# Nanobody substitutions against a ChsH2 OB-fold domain

The target is a ChsH2 C-terminal OB-fold domain-containing protein from Clostridiaceae.

Target sequence: MNKKGEIFTYTIINVASEEFQDKVPYMVAVVKQGENKIFTRIDNYEEGKEVKIGMEVEFSRIDENGSKLYKFI

Starting nanobody, numbered sequentially like the target: EVQLVESGGGLVQPGGSLRLSCAASGRPLSGYNAAWFRQAPGQEREFVAGITADGIGTLYADSVRGRFTNSRDNSKNTLYLQMNSLRAEDTAVYYCAAFDALLGFSVDLDSLENYWGQGTLVTVSS

Backbone model:
């Protein structure tokens, strides 16, 4: 499946600048999809979810700016 | 448009340290996420570290986690990569790239190749 990938690395942001304060907690990740690496936010992260490197994600949607968002399967 | 110049590479023994700098010109880095990459001879370019525009979110490849620290000083328009406990496999040309944080958090890192400069060579050898 060309739409599936896995978490290559990530960070969970619980305290953000004023611009992003209404989005905490959020997860930023590099997703590995084949040979490609995508810097993105994980669309369905919720506080308390256990996250590990290697967990599978899939393409979620393209946002209004053309960016590819990913979500946990 | 942001132009980036890497510096600080050199020859270092295993277990040693180096601090790389990435100086930006043209535009302030404050609106940009950034990442460090490296490429060894005969290898594909690989992600090393990432940092969000505000400096709060930092990400590392598993191969460097705990040994490398990226940071930014927006007042100096500069990104840094502190490399400790260096190993032979860290030998590579190191590159930095910046990408617009206003495009959300999603960027295909392979699409940044048009922004890559000459890089700075790090050689880890006894």
């Amino acid at each position: 499946m060309n739409k599936k990938g896995e978490i290559f690395t990530y960070t969970i942001i619980n305290v953000a600048s004023e611009e992003f304060q209404d989005k905490v907690p959020y997860m930023v990740a590099v997703v590995k999809q084949g040979e490609n690496k995508i810097f993105t936010r994980i669309d369905n992260y919720e506080e308390g979810k256990e996250v590990k490197i290697g967990m599978e994600v899939e393409f979620s949607r393209i946002d209004e700016n053309g960016s590819k968002l990913y979500k946990f399967i | 448009e942001v132009q980036l110049v890497e510096s600080g590479g050199g020859l270092v023994q295993p277990g040693g340290s180096l601090r790389l700098s990435c100086a930006a010109s043209g535009r302030p880095l404050s609106g940009y996420n950034a990442a460090w990459f490296r490429q060894a001879p005969g290898q594909e370019r690989e992600f090393v570290a990432g940092i969000t525009a505000d400096g709060i979110g930092t990400l590392y490849a598993d191969s460097v986690r705990g040994r490398f620290t990226n940071s930014r000083d927006n007042s100096k328009n500069t990104l840094y990569l502190q490399m400790n406990s260096l190993r032979a496999e860290d030998t590579a040309v190191y590159y930095c790239a910046a990408f617009d944080a206003l495009l959300g958090f999603s960027v295909d890192l392979d699409s940044l190749e048009n922004y890559w400069g000459q890089g700075t060579l790090v050689t880890v050898s006894s």

All structures and binding outcomes here are computed, not measured.

## Round 1

L103M and L109S alter the binder's CDR3. The backbone of Leu103 hydrogen-bonds to target Ser67, while Leu109 rests against target Val30, Lys37 and Phe39 and pairs its backbone with Lys37. Does this pair compromise binding relative to the starting design?

Prediction: Yes, it compromises it, and the start remains the running best. No reliable binding mode emerges. Small, polar serine may leave a hydrophobic patch uncovered, although methionine could also be responsible.

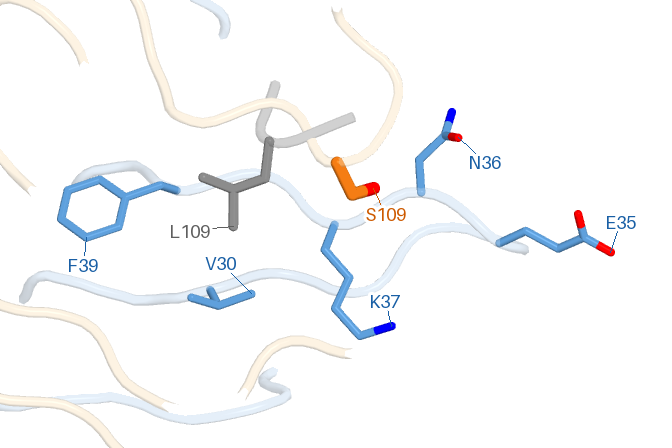
L109S overlaid on the earlier pose near target Val30, Lys37 and Phe39, with the old side chain gray, the new one orange and target residues blue. Here and below, any dashes link polar atoms that lie close in one sampled model; the description keeps to bonds found in a majority of the models.

## Round 2

N33D puts a negative charge in CDR1, where the binder's Asn33 lies against target Phe39. Does it give better affinity than the running best has?

Prediction: No, poorer affinity, so Asn33 stays. The variant's placement is uncertain. A short carboxylate beside an aromatic ring probably gives up water without gaining a polar partner.

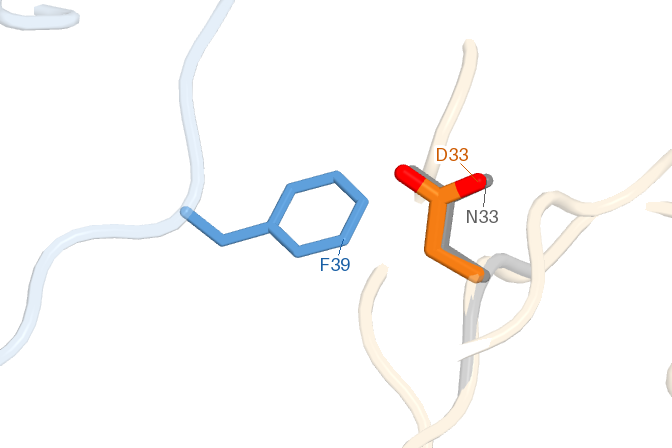
N33D overlaid on the earlier pose beside target Phe39.

## Round 3

A53S adds a hydroxyl to the binder's CDR2 at Ala53, which has no consistent contact with the target. How does the variant compare with the running best in affinity?

Prediction: It matches it closely and is not adopted. Serine also stays clear of the target, which likely explains the lack of effect.

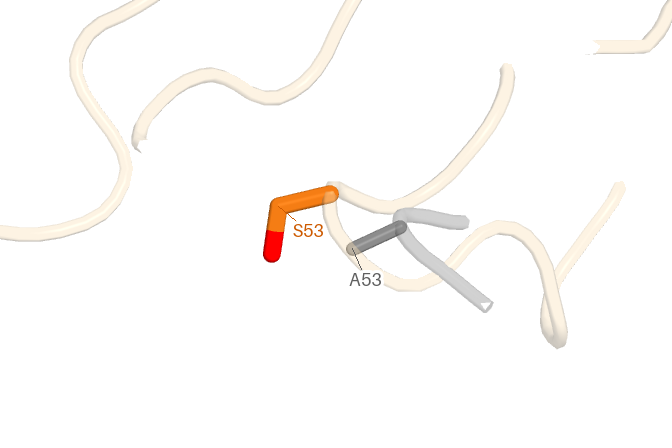
A53S, with no target residue near enough to show.

## Round 4

L59V shortens the binder's Leu59, a CDR2 residue nestled among target Thr9, Tyr10, Thr11, Val28, Ala29 and Phe39. Is the result a better binder, a worse one, or equivalent?

Prediction: A worse binder, so leucine stays. The complex cannot be modelled with confidence. Valine is still hydrophobic, but it is shorter and branches next to the backbone, so it probably fits this site less well.

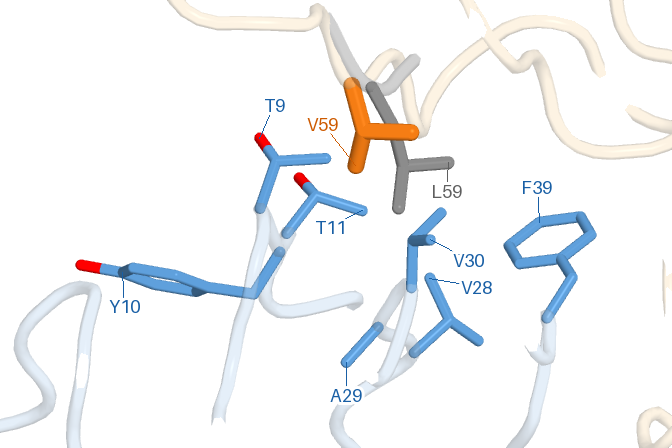
L59V among target Thr9, Tyr10, Thr11, Val28, Ala29, Val30 and Phe39.

## Round 5

I56G removes the CDR2 side chain that touches target Ala16. L109P replaces the CDR3 leucine that covers target Val30 and Phe39 and pairs with the Lys37 backbone. Do they compromise binding?

Prediction: Yes, severely, and both are dropped. No dependable pose is found. Proline lacks a backbone NH and could disrupt the pairing with Lys37, while glycine may add to the loss by giving up the Ala16 contact.

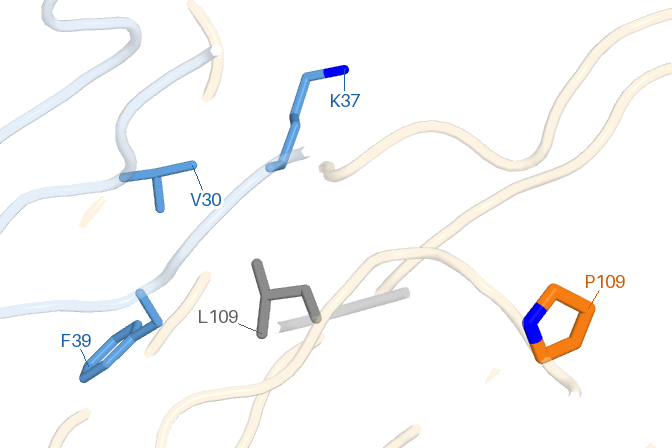
L109P overlaid on the earlier pose near target Val30, Lys37 and Phe39.

## Round 6

I56G now accompanies L109V. In the running best, Ile56 still meets target Ala16, and Leu109 meets target Val30, Lys37 and Phe39. Does this combination give better affinity?

Prediction: No, poorer affinity, and neither is kept. The pose is again unresolved, but the loss is smaller than in round 5. Only position 109 differs between those variants, so valine appears less harmful than proline, perhaps because it retains the backbone NH. Its own cost cannot be separated from that of I56G.

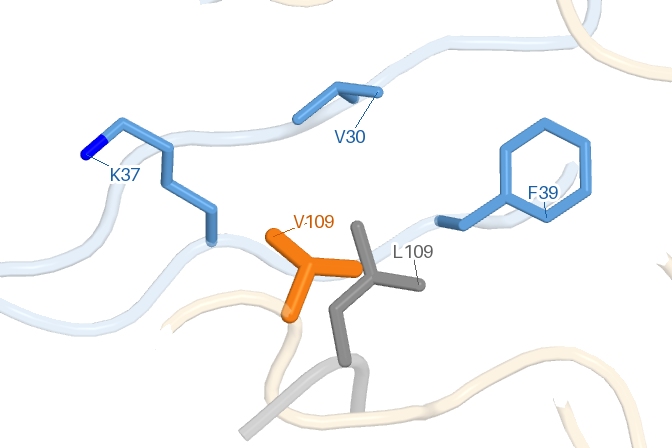
L109V beside target Val30, Lys37 and Phe39.

## Round 7

T58K replaces a CDR2 threonine that grazes target Thr11. F99L replaces a CDR3 phenylalanine that leans on target Phe39. How does this variant's affinity compare with that of the running best?

Prediction: It outperforms it and becomes the running best. Lys58 still only brushes Thr11, and Leu99 keeps the Phe39 contact. Elsewhere, the binder's Thr52 gains contact with target Val28, while its Ala61, Phe105 and Ser106 lose contact with target Phe8, Tyr26 and Ser67, respectively. A smaller residue at 99 may let the binder settle differently, but neither substitution can be credited alone.

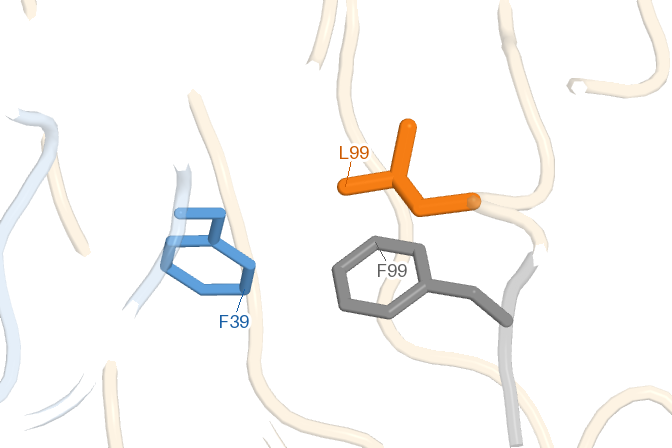
F99L beside target Phe39.

## Round 8

D54E lengthens an acidic CDR2 side chain. The binder's Asp54 touches and hydrogen-bonds to Ser17 in a target loop. Is the variant better, worse, or equivalent?

Prediction: Equivalent, so Asp54 stays. Glu54 hydrogen-bonds to target Tyr26 instead. The binder's Ala61 and Ser106 regain target Phe8 and Ser67, while its Thr52 loses target Val28. Trading one hydroxyl partner for another seems to leave the balance unchanged.

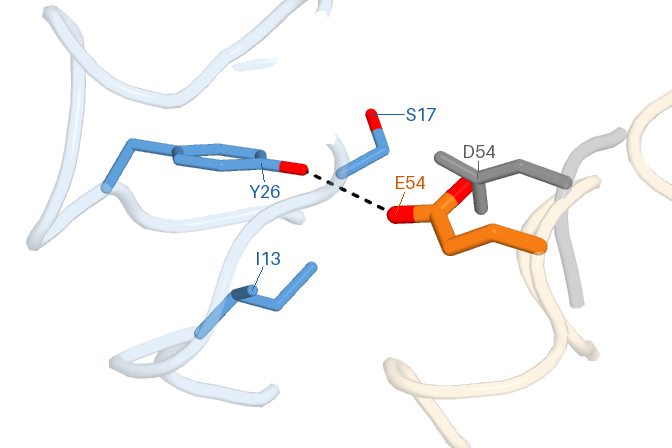
D54E near target Ile13, Ser17 and Tyr26.

## Round 9

T52L enlarges the binder's Thr52, which sits in CDR2 against target Val28 and Phe39. Does it compromise binding relative to the running best?

Prediction: Yes, by a wide margin, and threonine stays. The variant has no well-defined placement. Although the target surface is hydrophobic here, there may be too little room for leucine, or the threonine hydroxyl may help shape CDR2.

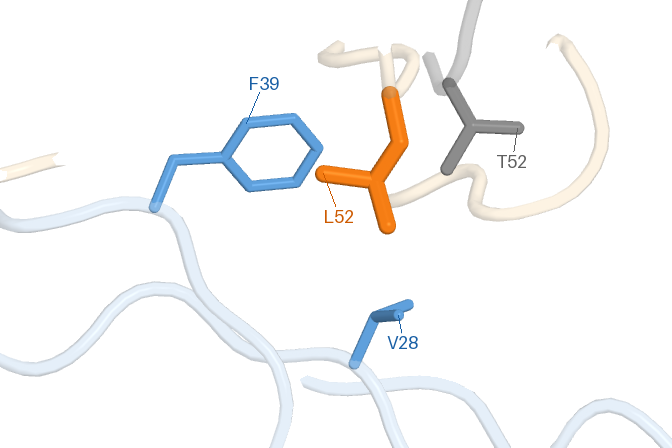
T52L beside target Val28 and Phe39.

## Round 10

L59I rearranges the binder side chain seated among target Thr9 to Thr11, Val28, Ala29 and Phe39. S106D replaces a CDR3 serine that touches target Thr40 and Lys68 and hydrogen-bonds to the Lys68 backbone. Do they give better affinity?

Prediction: No, much poorer affinity, and both are discarded. No convincing complex emerges. Isoleucine branches next to the backbone, as valine does, and aspartate may be unable to reproduce serine's hydrogen bond despite the nearby lysine. Either could explain the loss.

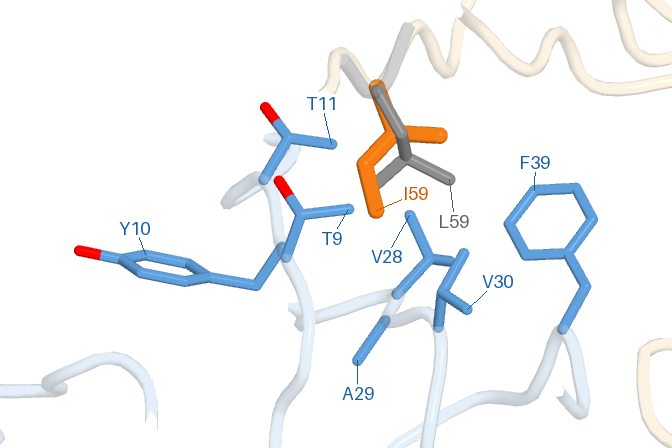
L59I among target Thr9, Tyr10, Thr11, Val28, Ala29, Val30 and Phe39.

## Round 11

L103G and F105L both shrink CDR3 side chains. The binder's Leu103 now only skims target Asn65, Gly66 and Ser67. Its Phe105 lies against target Phe20, Val28, Thr40 and Arg41, with a backbone hydrogen bond to Ser67. How does the variant compare in affinity?

Prediction: It falls far short, leaving the running best unchanged. Its docking is uncertain. Losing the broadly engaged aromatic ring is the likelier cause, though this pair alone cannot establish that.

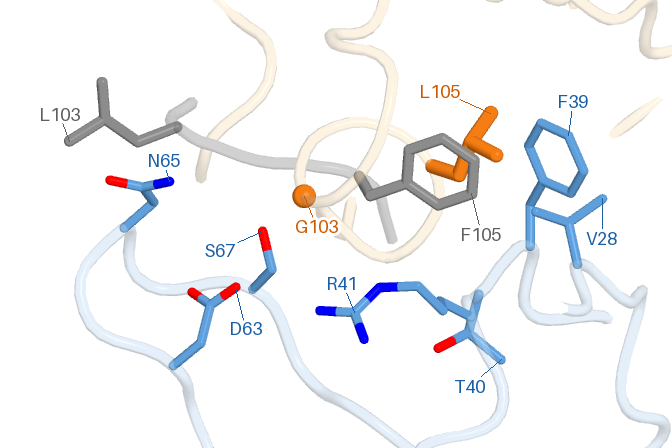
F105L and L103G near target Val28, Phe39, Thr40, Arg41, Asn65 and Ser67.

## Round 12

N33K replaces the CDR1 asparagine beside target Phe39. G104H adds a side chain to a CDR3 glycine that lightly touches target Asn65 and Ser67. Is this binder better, worse, or equivalent?

Prediction: Equivalent, and neither substitution is carried forward. Lys33 lies against Phe39 and hydrogen-bonds to its backbone, while His104 makes no lasting contact. Unlike aspartate, lysine offers a long nonpolar stem and a hydrogen-bond donor, which may be why it is tolerated. Opposing effects of the two substitutions could also cancel.

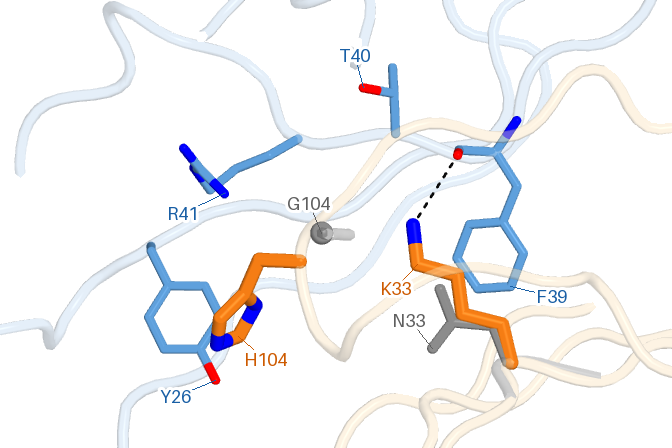
G104H and N33K near target Tyr26, Phe39, Thr40 and Arg41, with the old binder overlaid on the new pose.

## Round 13

A53S returns in CDR2, together with D100N, which removes a negative charge from CDR3. Neither Ala53 nor Asp100 of the binder consistently touches the target. Does the pair compromise binding?

Prediction: No, it is an improvement, and both enter the running best. Neither new residue forms a stable contact, so contacts do not explain the gain. The neutral result for A53S in round 3 points toward D100N, but that was on an earlier background.

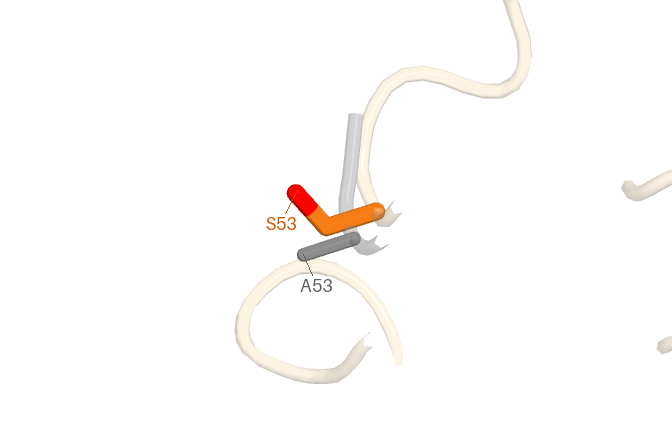
A53S, with no target residue within drawing range.

## Round 14

L59I is paired with L99F, which restores the original CDR3 phenylalanine. The binder's Leu59 contacts target Thr9 to Thr11, Val28, Ala29 and Phe39, and its Leu99 also touches Phe39. Does this give better affinity?

Prediction: No, far poorer affinity, so both leucines stay. No trustworthy pose results. Phe99 was compatible with a defined interface in the starting design, whereas every variant replacing Leu59 has fared worse. That makes isoleucine the main suspect.

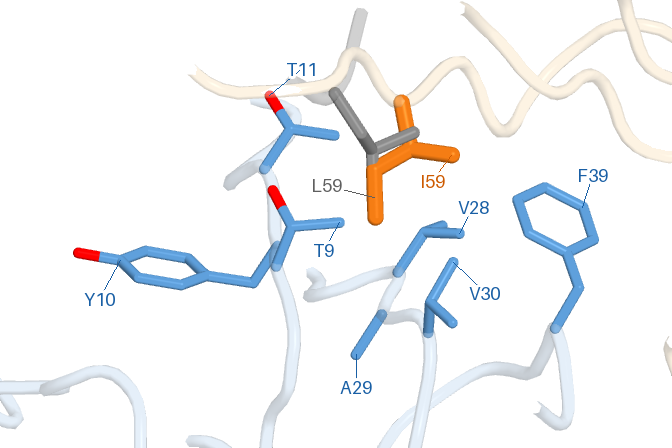
L59I surrounded by target Thr9, Tyr10, Thr11, Val28, Ala29, Val30 and Phe39.

## Round 15

K58F replaces the CDR2 lysine at the edge of target Thr11. F105P replaces the CDR3 ring now contacting target Val28, Phe39, Thr40 and Arg41, at a position whose backbone bonds to target Ser67. How does the variant's affinity compare?

Prediction: It falls well below that of the running best, and neither substitution is kept. The binding mode is unresolved. Proline probably sacrifices the ring's packing and constrains the loop, while the effect of K58F remains unknown.

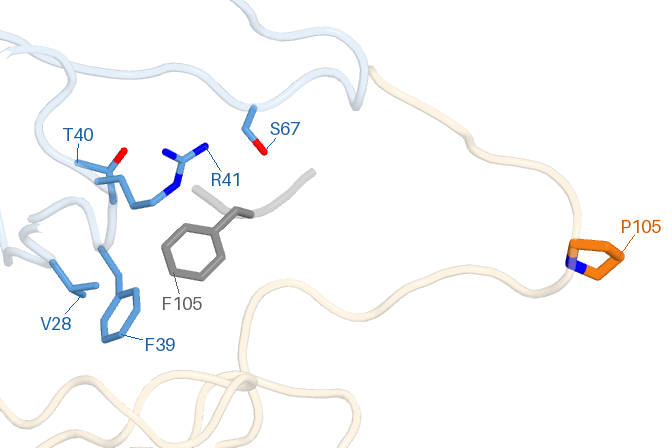
F105P overlaid on the earlier pose near target Val28, Phe39, Thr40, Arg41 and Ser67.

## Round 16

L99R introduces a charge where the binder's Leu99 meets target Phe39. F105L trims the binder's ring that rests on target Val28 and Phe39 to Arg41. Is the result better, worse, or equivalent?

Prediction: A much worse binder, so both are set aside. It cannot be placed reliably. Arginine may suit the nonpolar contact poorly, and F105L has now appeared in both this large loss and that of round 11.

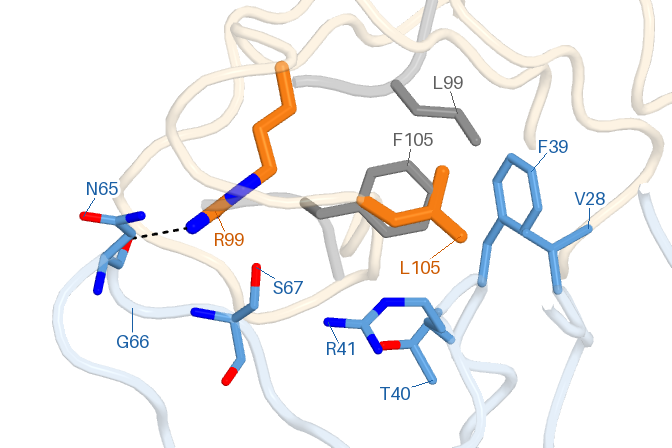
F105L and L99R near target Val28, Phe39, Thr40, Arg41 and Asn65 to Ser67.

## Round 17

L103G alone removes the CDR3 side chain that skims target Asn65, Gly66 and Ser67. Does it compromise binding relative to the running best?

Prediction: No, it improves it and is adopted. Gly103 only brushes Asn65. The binder's Ser106 gains packing and a backbone hydrogen bond with target Ser67, while its Leu109 loses contact with target Phe39. Glycine's flexibility may let the loop settle closer to Ser67. This result also points to F105L as the source of the loss in round 11.

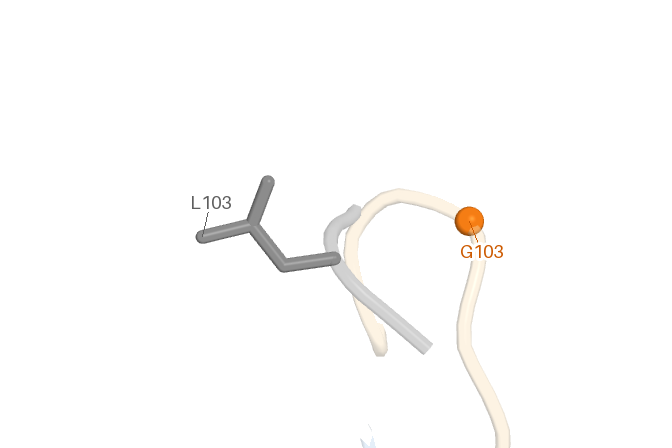
L103G with the old binder overlaid on the new pose and no target residue close enough to draw.

## The final design

The best design overall carries A53S, T58K, F99L, D100N and L103G. It is predicted to bind far better than the start, with moderate confidence in the modelled interface.

Final sequence: EVQLVESGGGLVQPGGSLRLSCAASGRPLSGYNAAWFRQAPGQEREFVAGITSDGIGKLYADSVRGRFTNSRDNSKNTLYLQMNSLRAEDTAVYYCAALNALGGFSVDLDSLENYWGQGTLVTVSS

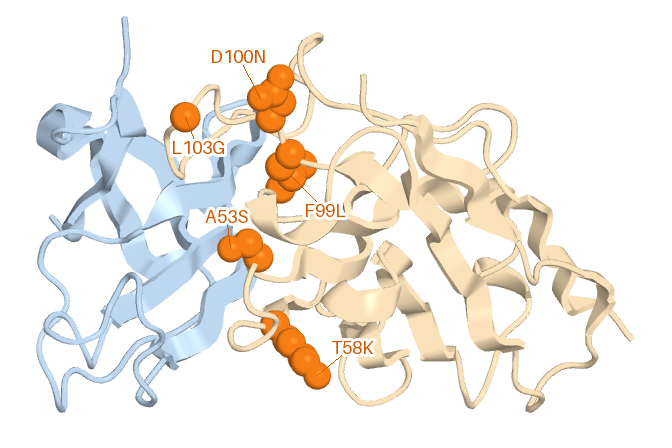
The final complex, with the target pale blue, the binder pale orange and the side chains that differ from the start as orange spheres.

## What this target wants

The predictions favor hydrophobic coverage of the target's strands around Val28, Val30 and Phe39. The binder's Leu59 is central, and its shape appears to matter, since valine loses ground and isoleucine appears only in poorer variants. Compact Thr52 suits Val28, and leucine at 99 suits Phe39. Phenylalanine is favored at 105, where it reaches from target Phe20 to Arg41, and leucine at 109, against target Val30 and Lys37, although replacements at both were tested only in pairs.

Hydrogen bonds appear to hold this packing in register. The binder's Val107 and Leu109 pair with the backbone of target Phe39 and Lys37, and its small Ser106 bonds to target Thr40, Ser67 and Lys68. Its Asp54 bonds to target Ser17, with glutamate an equivalent alternative. The framework contributes too: Phe47 covers target Phe8, Thr9 and Val30, while Tyr60 and Arg65 bond to Thr9.

The predictions argue against aspartate at binder position 33, leucine's bulk at 52 and proline at 109, and less directly against aspartate at 106, arginine at 99 or losing the ring at 105. They favor keeping the core contacts and adjusting their surroundings, as with glycine at 103 and possibly a neutral side chain at 100.